# Nanobody replacements against a Fundicoccus ignavus general stress protein

Target, the general stress protein: MSEEKELTREAHVEKVRQLIKDSEIALLTTVTPDGLETRPMVTQEIEFDGDLWFFTLKDTAKVTEIQENPAVNVGYVHKSKSFVSIRGVAEVVEDTDKKEELWNKAYEAIFDVDANDPTLILLKVLVQSVEYWEAGSIVKSAFNIARKLLINDAETEFGTNATVELDV

Starting nanobody: QVQLQESGGGLVQAGGSLRLSCAASGSIDSNDPMGWYRQAPGKQRELVAVIGSYSTNYADSVKGRFTISRDNAKNTVYLQMDSLRPEDTAVYYCNAYSADGPYPLYWGQGTQVTVSS

Backbone model:
């Protein structure tokens, strides 16, 4: 029987934050009518409670897919051979102040827009569940983050705060 | 799916010039952003220049000395390097970015630039 809550939720969040920060590149998976689709993204910020932020262009397939079904997975593969799998809910965020806060000057050439262009948007992923594997360990760690979301104008609570250590 | 081939590196004296070329082939859109990175021995790889459809951006350390340009008919990106300094010595890598975001998706094999004092 595995021991529950060996680490605090805060300790798990901090471990994942470090793995994500060192990985730089995310794999974002969205639900489409034809199945699951994945593309690389650059994580801009990880907030204290595990929210993730990404820049993208408004008129891309991933934005339409998220608006139709907000369920996503975000994966990270760390250079040390650690791995993170995140289940969450994505939302499109149009927030000029947040875009300016996260802006990198190189993005002007890459996206062909300035920071205030309305076609440049943010995706926010509200993290619900995290699983991760640390390098050299056969033990997977997992935890959940409780969230409240509006779905079809109804408030719905997702997730529970739990930690499991598994032998593999 | 996309191949990038750099050329034009070599040995040059300080104050000299070199022009790097990066030929792209495969399934690349002529409007996809492309760039140059460099990595000196024992250092992390750093961005040098990026060219999109309408604009360019340069690292502060090369601004005014290096010029990025592209020839869409040839699917080729150039880095004109003038007033070279010994600290510009590095392996220079061409890259192409993801259409969806700022991820440098494709890389060339690199070309060595050595600037002697």
């Amino acid at each position: 029987m595995s021991e529950e809550k060996e680490l605090t939720r805060e300790a798990h969040v901090e471990k994942v934050r470090q793995l994500i920060k060192d990985s730089e590149i995310a794999l974002l998976t969205t639900v489409t009518p034809d199945g699951l689709e994945t593309r690389p993204m650059v994580t801009q910020e990880i907030e204290f409670d595990g929210d993730l932020w990404f820049f993208t262009l408004k008129d891309t397939a991933k934005v339409t897919e998220i608006q139709e079904n907000p369920a996503v997975n975000v994966g990270y593969v760390h250079k040390s051979k650690s791995f993170v799998s995140i289940r969450g809910v994505a939302e499109v965020v149009e927030d000029t102040d947040k875009k300016e806060e996260l802006w990198n000057k190189a993005y002007e050439a890459i996206f062909d827009v300035d920071a205030n262009d309305p076609t440049l948007i943010l995706l926010k992923v509200l993290v619900q569940s995290v699983e991760y594997w640390e390098a050299g360990s056969i033990v997977k760690s997992a935890f959940n983050i409780a969230r409240k979301l509006l779905i079809n104008d109804a408030e719905t609570e997702f997730g529970t705060n739990a930690t499991v250590e598994l032998d593999v | 799916q996309v191949q990038l081939q750099e050329s034009g590196g070599g040995l040059v004296q300080a104050g000299g010039s070199l022009r790097l070329s990066c030929a792209a082939s495969g399934s690349i859109d002529s409007n996809d952003p492309m760039g140059w990175y460099r990595q000196a021995p024992g250092k992390q790889r750093e961005l040098v220049a990026v060219i999109g459809s309408y604009s360019t951006n340069y690292a502060d350390s090369v601004k005014g000395r290096f010029t990025i340009s592209r020839d869409n008919a040839k699917n080729t990106v150039y880095l004109q390097m003038d007033s070279l300094r010994p600290e510009d010595t590095a392996v220079y890598y061409c890259n192409a970015y993801s259409a969806d975001g700022p991820y440098p998706l494709y890389w060339g094999q690199g070309t060595q630039v050595t600037v002697s004092s």

The target site includes a largely helical stretch from K105 to F111, the adjoining loop D112 to D114, and residues E24, I25, R39 to V42, and K62. Numbering is sequential along each chain, without an antibody scheme, and all replacements are in the binder. Structures and binding effects alike are computed, and none has been tested experimentally.

## Trial 1: Y54L, D100E, Y103F

Q: Is predicted binding lost with Y54L, D100E and Y103F?

A: No, it stays about the same. The starting design has no reliable pose. In the variant, CDR2's L54 rests against target D112, while in CDR3, E100 forms a salt bridge with target K62 and F103 meets target I25 and P40. These contacts bring no clear advantage, so the starting design stays.

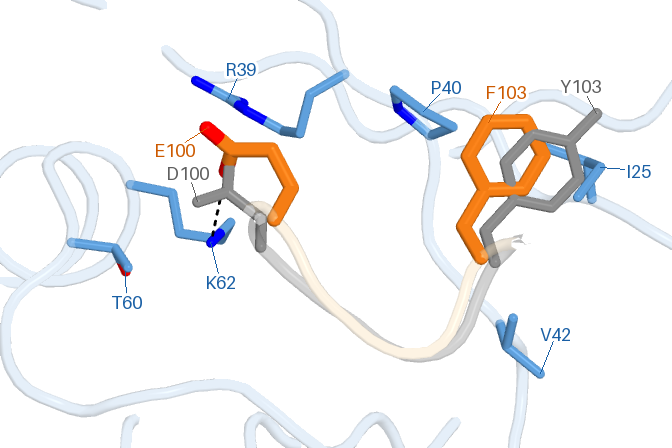
D100E and Y103F, with old side chains gray, new ones orange, and target I25, R39, P40, V42, T60 and K62 blue. Dashes in these pictures mark polar contacts in a single prediction; the discussion ignores those that don't recur across predictions.

## Trial 2: Y97N

Q: Plainly, does Y97N help or harm predicted binding?

A: It harms it and is discarded. This CDR3 position trades an aromatic ring for a small amide, but neither design docks convincingly, so contacts cannot explain the decline.

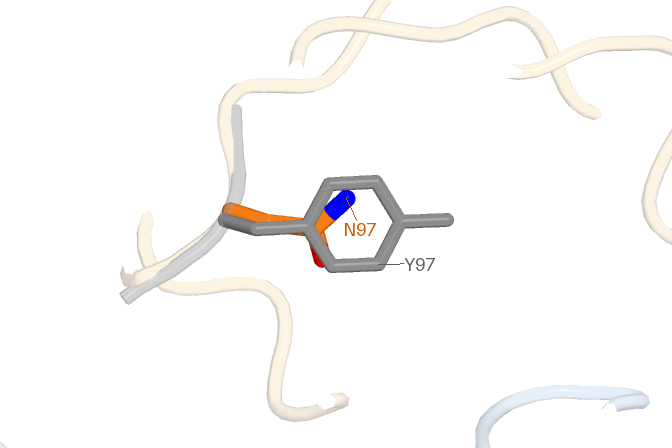
Y97N, with the old binder laid onto the new pose.

## Trial 3: S55F

Q: Does S55F compromise modelled binding?

A: Yes, it does, and the starting design stays. A hydrophobic ring at this CDR2 position leaves the pose unresolved and the cause unclear.

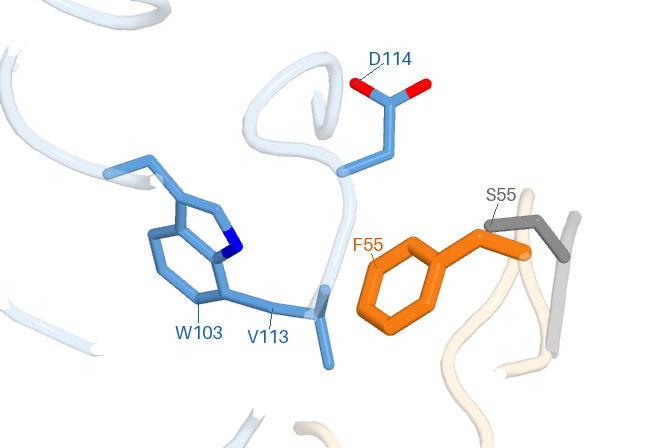
S55F near target W103, V113 and D114, with the old binder laid onto the new pose.

## Trial 4: S55R

Q: Would dropping S55R mean missing a better binder?

A: Yes, it is predicted to bind better and becomes the best design so far. A credible pose emerges: binder R55 forms salt bridges with target D112 and D114, hydrogen-bonds to the V113 backbone, and lies against E108, A109, D112 and V113. Its positive charge probably suits this acidic patch as serine and phenylalanine cannot.

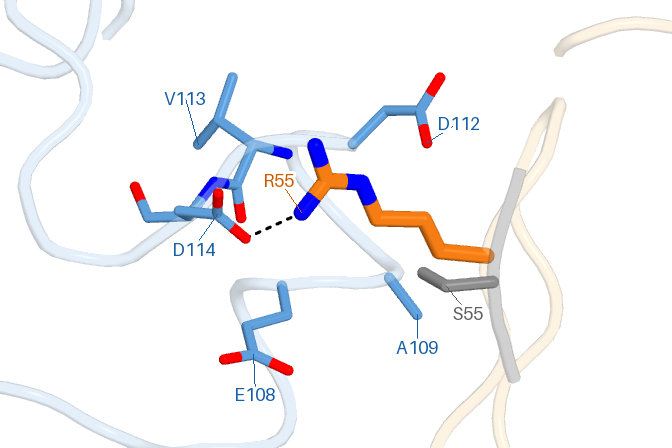
S55R with target E108, A109 and D112 to D114.

## Trial 5: R55F, T56H, D100S

Q: Do R55F, T56H and D100S make a weaker binder?

A: Yes, far weaker in prediction, so they are discarded. The variant has no dependable pose. Previously, binder R55 paired with the acidic loop, binder T56 grazed target A109, and binder D100 hydrogen-bonded through its backbone to target T56 and K62. Losing the salt bridges plausibly matters, but no replacement is isolated.

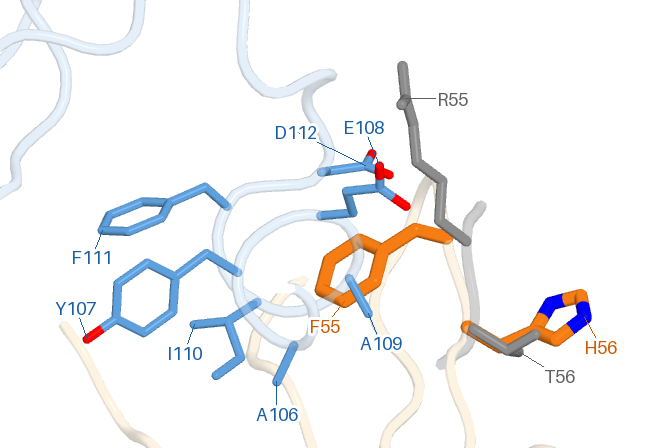
R55F and T56H laid onto the earlier pose, beside target A106 to D112.

## Trial 6: G52R, S53T, Y97V

Q: Does the G52R, S53T, Y97V variant at least match the best design so far?

A: No, its predicted binding falls far short, and it is set aside. Binder G52 and S53 in CDR2 had brushed target A109 and D112 respectively, while binder Y97 leaned on target I110. The pose is now uncertain, perhaps through crowding, lost packing or both.

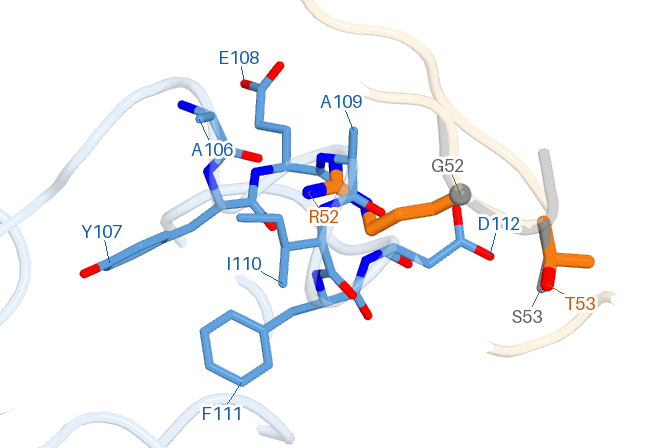
G52R and S53T laid onto the earlier pose, beside target A106 to D112.

## Trial 7: S53R

Q: Is predicted binding lost with S53R?

A: No, it is roughly preserved, though the replacement is not kept. Like serine, arginine only skims target D112, and binder Y103 gains contact with target E24. A positive charge near an acid evidently does not guarantee a salt bridge.

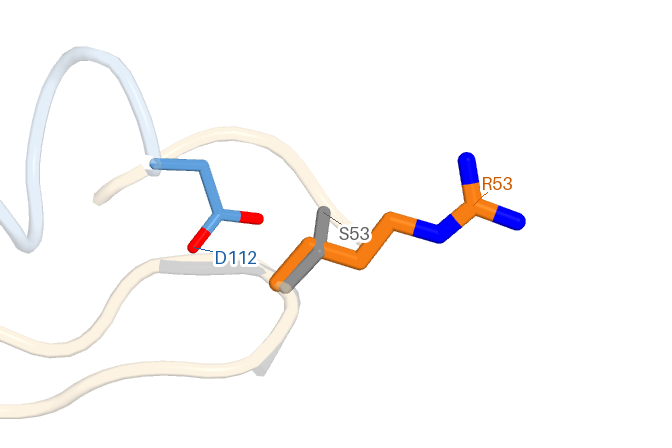
S53R with target D112.

## Trial 8: Y97F

Q: Does Y97F help or harm computed binding?

A: Neither, really, so tyrosine stays. Both rings sit against target I110, suggesting that this hydrophobic contact does not need the hydroxyl.

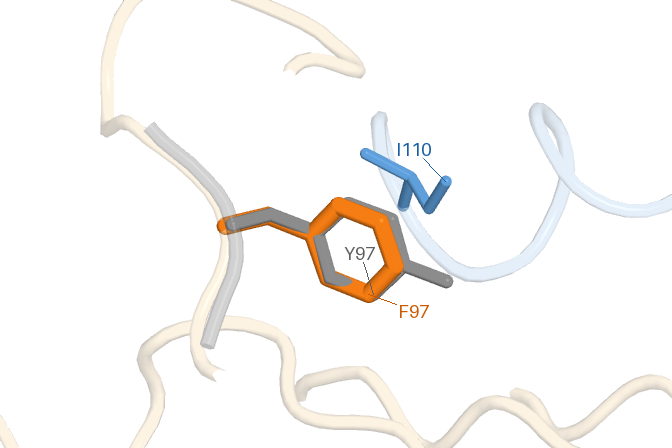
Y97F with target I110.

## Trial 9: G52M

Q: Does G52M compromise predicted binding?

A: Yes, severely, so glycine stays. Binder G52 lightly touches target A109, whereas the methionine variant finds no trustworthy pose. There is probably no room for a long side chain, which also fits the variant containing G52R.

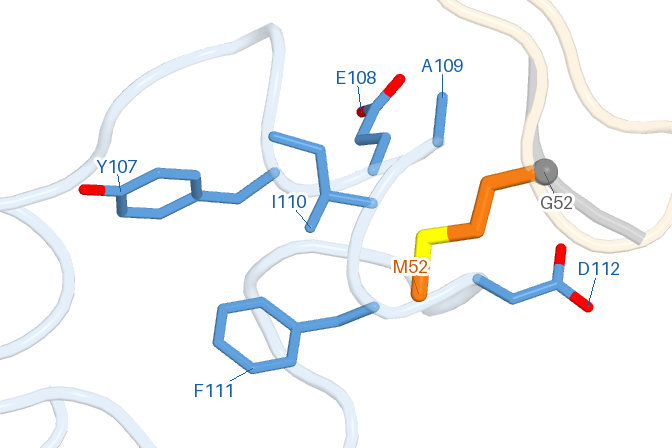
G52M laid onto the earlier pose, beside target Y107 to D112.

## Trial 10: P102R

Q: Would dropping P102R mean missing a better binder?

A: Yes, it is predicted to bind far better and joins S55R in the best design so far. The CDR3 proline touched target V42, Y107, I110 and F111. Arginine keeps the last two contacts and donates a hydrogen bond to the I110 backbone, which proline cannot do.

Elsewhere, binder D100 gains a salt bridge with target R39 but stops packing against K62. Binder R55 and Y103 gain hydrogen bonds to the backbones of target D112 and E24 respectively. The benefit may therefore be spread across the interface.

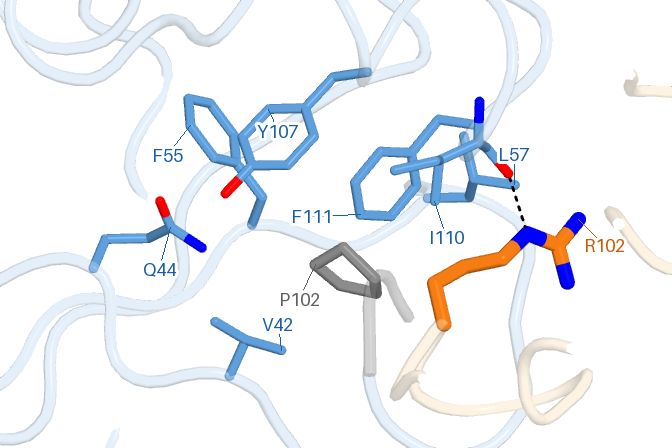
P102R with target V42, Q44, F55, L57, Y107, I110 and F111.

## Trial 11: S53V

Q: Does S53V make a weaker binder?

A: No, expected binding is essentially unchanged, and serine stays. A glancing contact with target D112 becomes a hydrogen bond from the binder's backbone, without evident benefit.

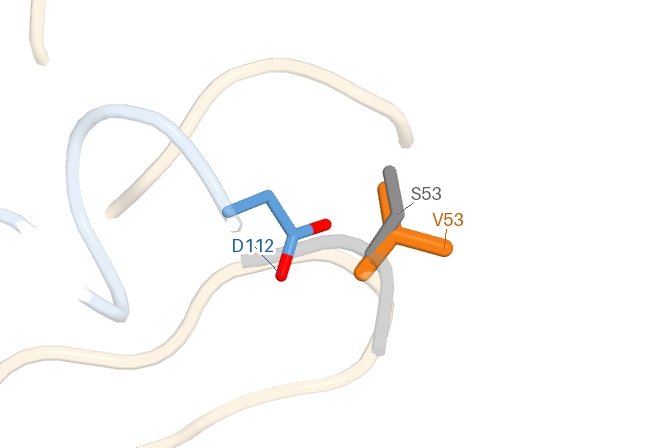
S53V with target D112.

## Trial 12: S53A, N57Y, G101S

Q: Does the S53A, N57Y, G101S variant at least match the best design so far?

A: Yes, it surpasses it in predicted binding, and all three are carried forward. Binder A53 makes a backbone hydrogen bond to target D112, which serine only grazed. In CDR2, Y57 keeps asparagine's packing against target K105 and A106 but loses its hydrogen bond to the K105 backbone.

In CDR3, S101 turns glycine's faint contacts into a hydrogen bond to the target P40 backbone and packing against M41. Binder D60 loses its salt bridge with target K105. The gains apparently outweigh the losses, but no single replacement can take the credit.

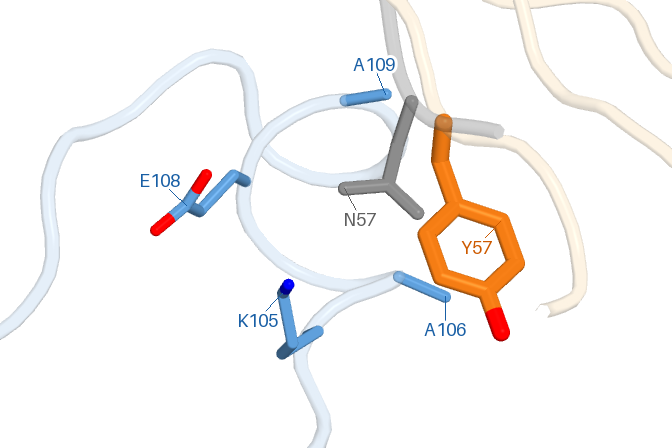
N57Y with target K105, A106, E108 and A109.

## Trial 13: R102W

Q: Is predicted binding lost with R102W?

A: Yes, it declines sharply, so arginine stays. Tryptophan retains target I110 and F111 and reaches target T56 and L57, but loses the hydrogen bond to I110. Binder Y103 gains packing against target E24, while binder Y54 and R55 lose backbone-mediated hydrogen bonds with target D112. Extra packing seems a poor substitute for these bonds.

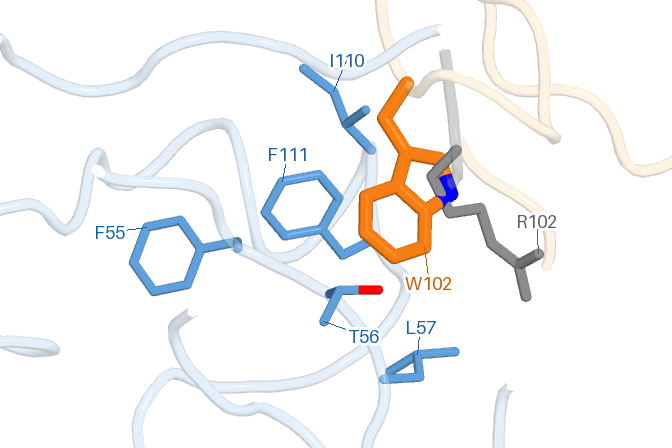
R102W with target F55, T56, L57, I110 and F111.

## Trial 14: P33Y, R55H, R102F

Q: Do P33Y, R55H and R102F help or harm modelled binding?

A: They harm it greatly, leave no reliable pose, and are discarded. P33 in CDR1 had rested on target I110, while the two arginines engaged the acidic loop and the I110 backbone. Removing both arginines is a likely cause, though the three effects cannot be separated.

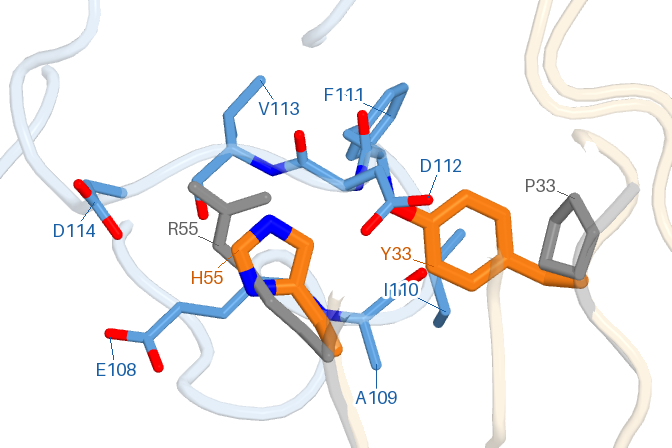
R55H and P33Y laid onto the earlier pose, beside target E108 to D114.

## Trial 15: T56Y

Q: Does T56Y compromise predicted binding?

A: No, it remains about level, and threonine stays. Either CDR2 side chain merely brushes target A109, so the ring seems to add little. Binder R55 loses the hydrogen bond from its own backbone to target D112, at no clear cost.

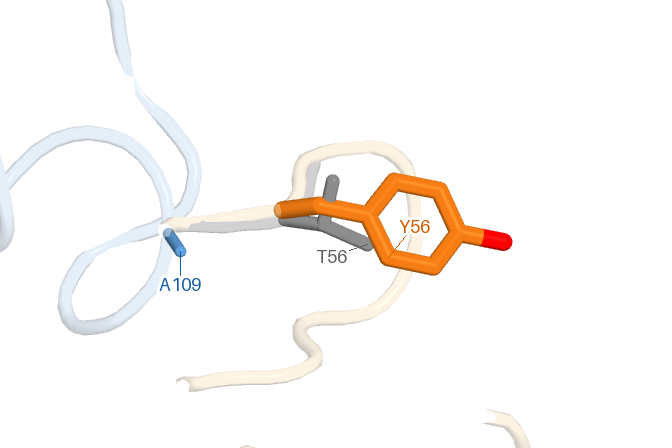
T56Y with target A109.

## Trial 16: D32Q

Q: Would dropping D32Q mean missing a better binder?

A: No, it is predicted to bind about the same and is left out. Neither residue at this CDR1 position touches the target consistently, which probably explains why removing the charge matters little.

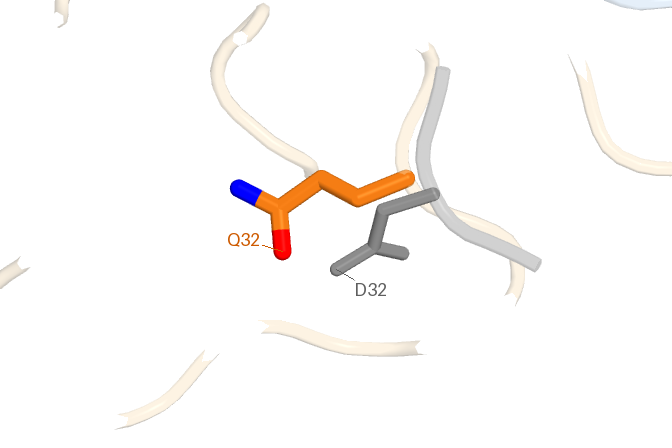
D32Q, with no target residue close enough to be drawn.

## The overall best design

The overall best carries S53A, S55R, N57Y, G101S and P102R. It has a confidently modelled interface and is predicted to bind far better than the start.

Final nanobody: QVQLQESGGGLVQAGGSLRLSCAASGSIDSNDPMGWYRQAPGKQRELVAVIGAYRTYYADSVKGRFTISRDNAKNTVYLQMDSLRPEDTAVYYCNAYSADSRYPLYWGQGTQVTVSS

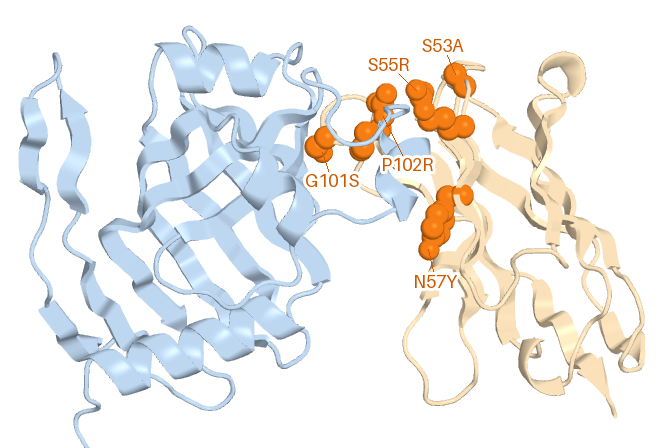
The final complex, with the target pale blue, the binder pale orange, and side chains that differ from the start as orange spheres.

## What this target wants

The predictions favor arginine at two binder positions: 55, to pair with target D112 and D114, and 102, to lie against target I110 and F111 while hydrogen-bonding to the I110 backbone. Binder P33, V50 and an aromatic ring at 97, either tyrosine or phenylalanine, also surround target I110.

In the favored CDR3, D100 pairs with target R39 and K62, and Y103 covers target I25 and P40 to V42. Binder A53, Y57 and S101 are supported as a group.

The models tolerate the single replacements tried at binder positions 32, 53 and 56. They argue against long side chains at 52, asparagine at 97, and aromatic rings in place of either arginine.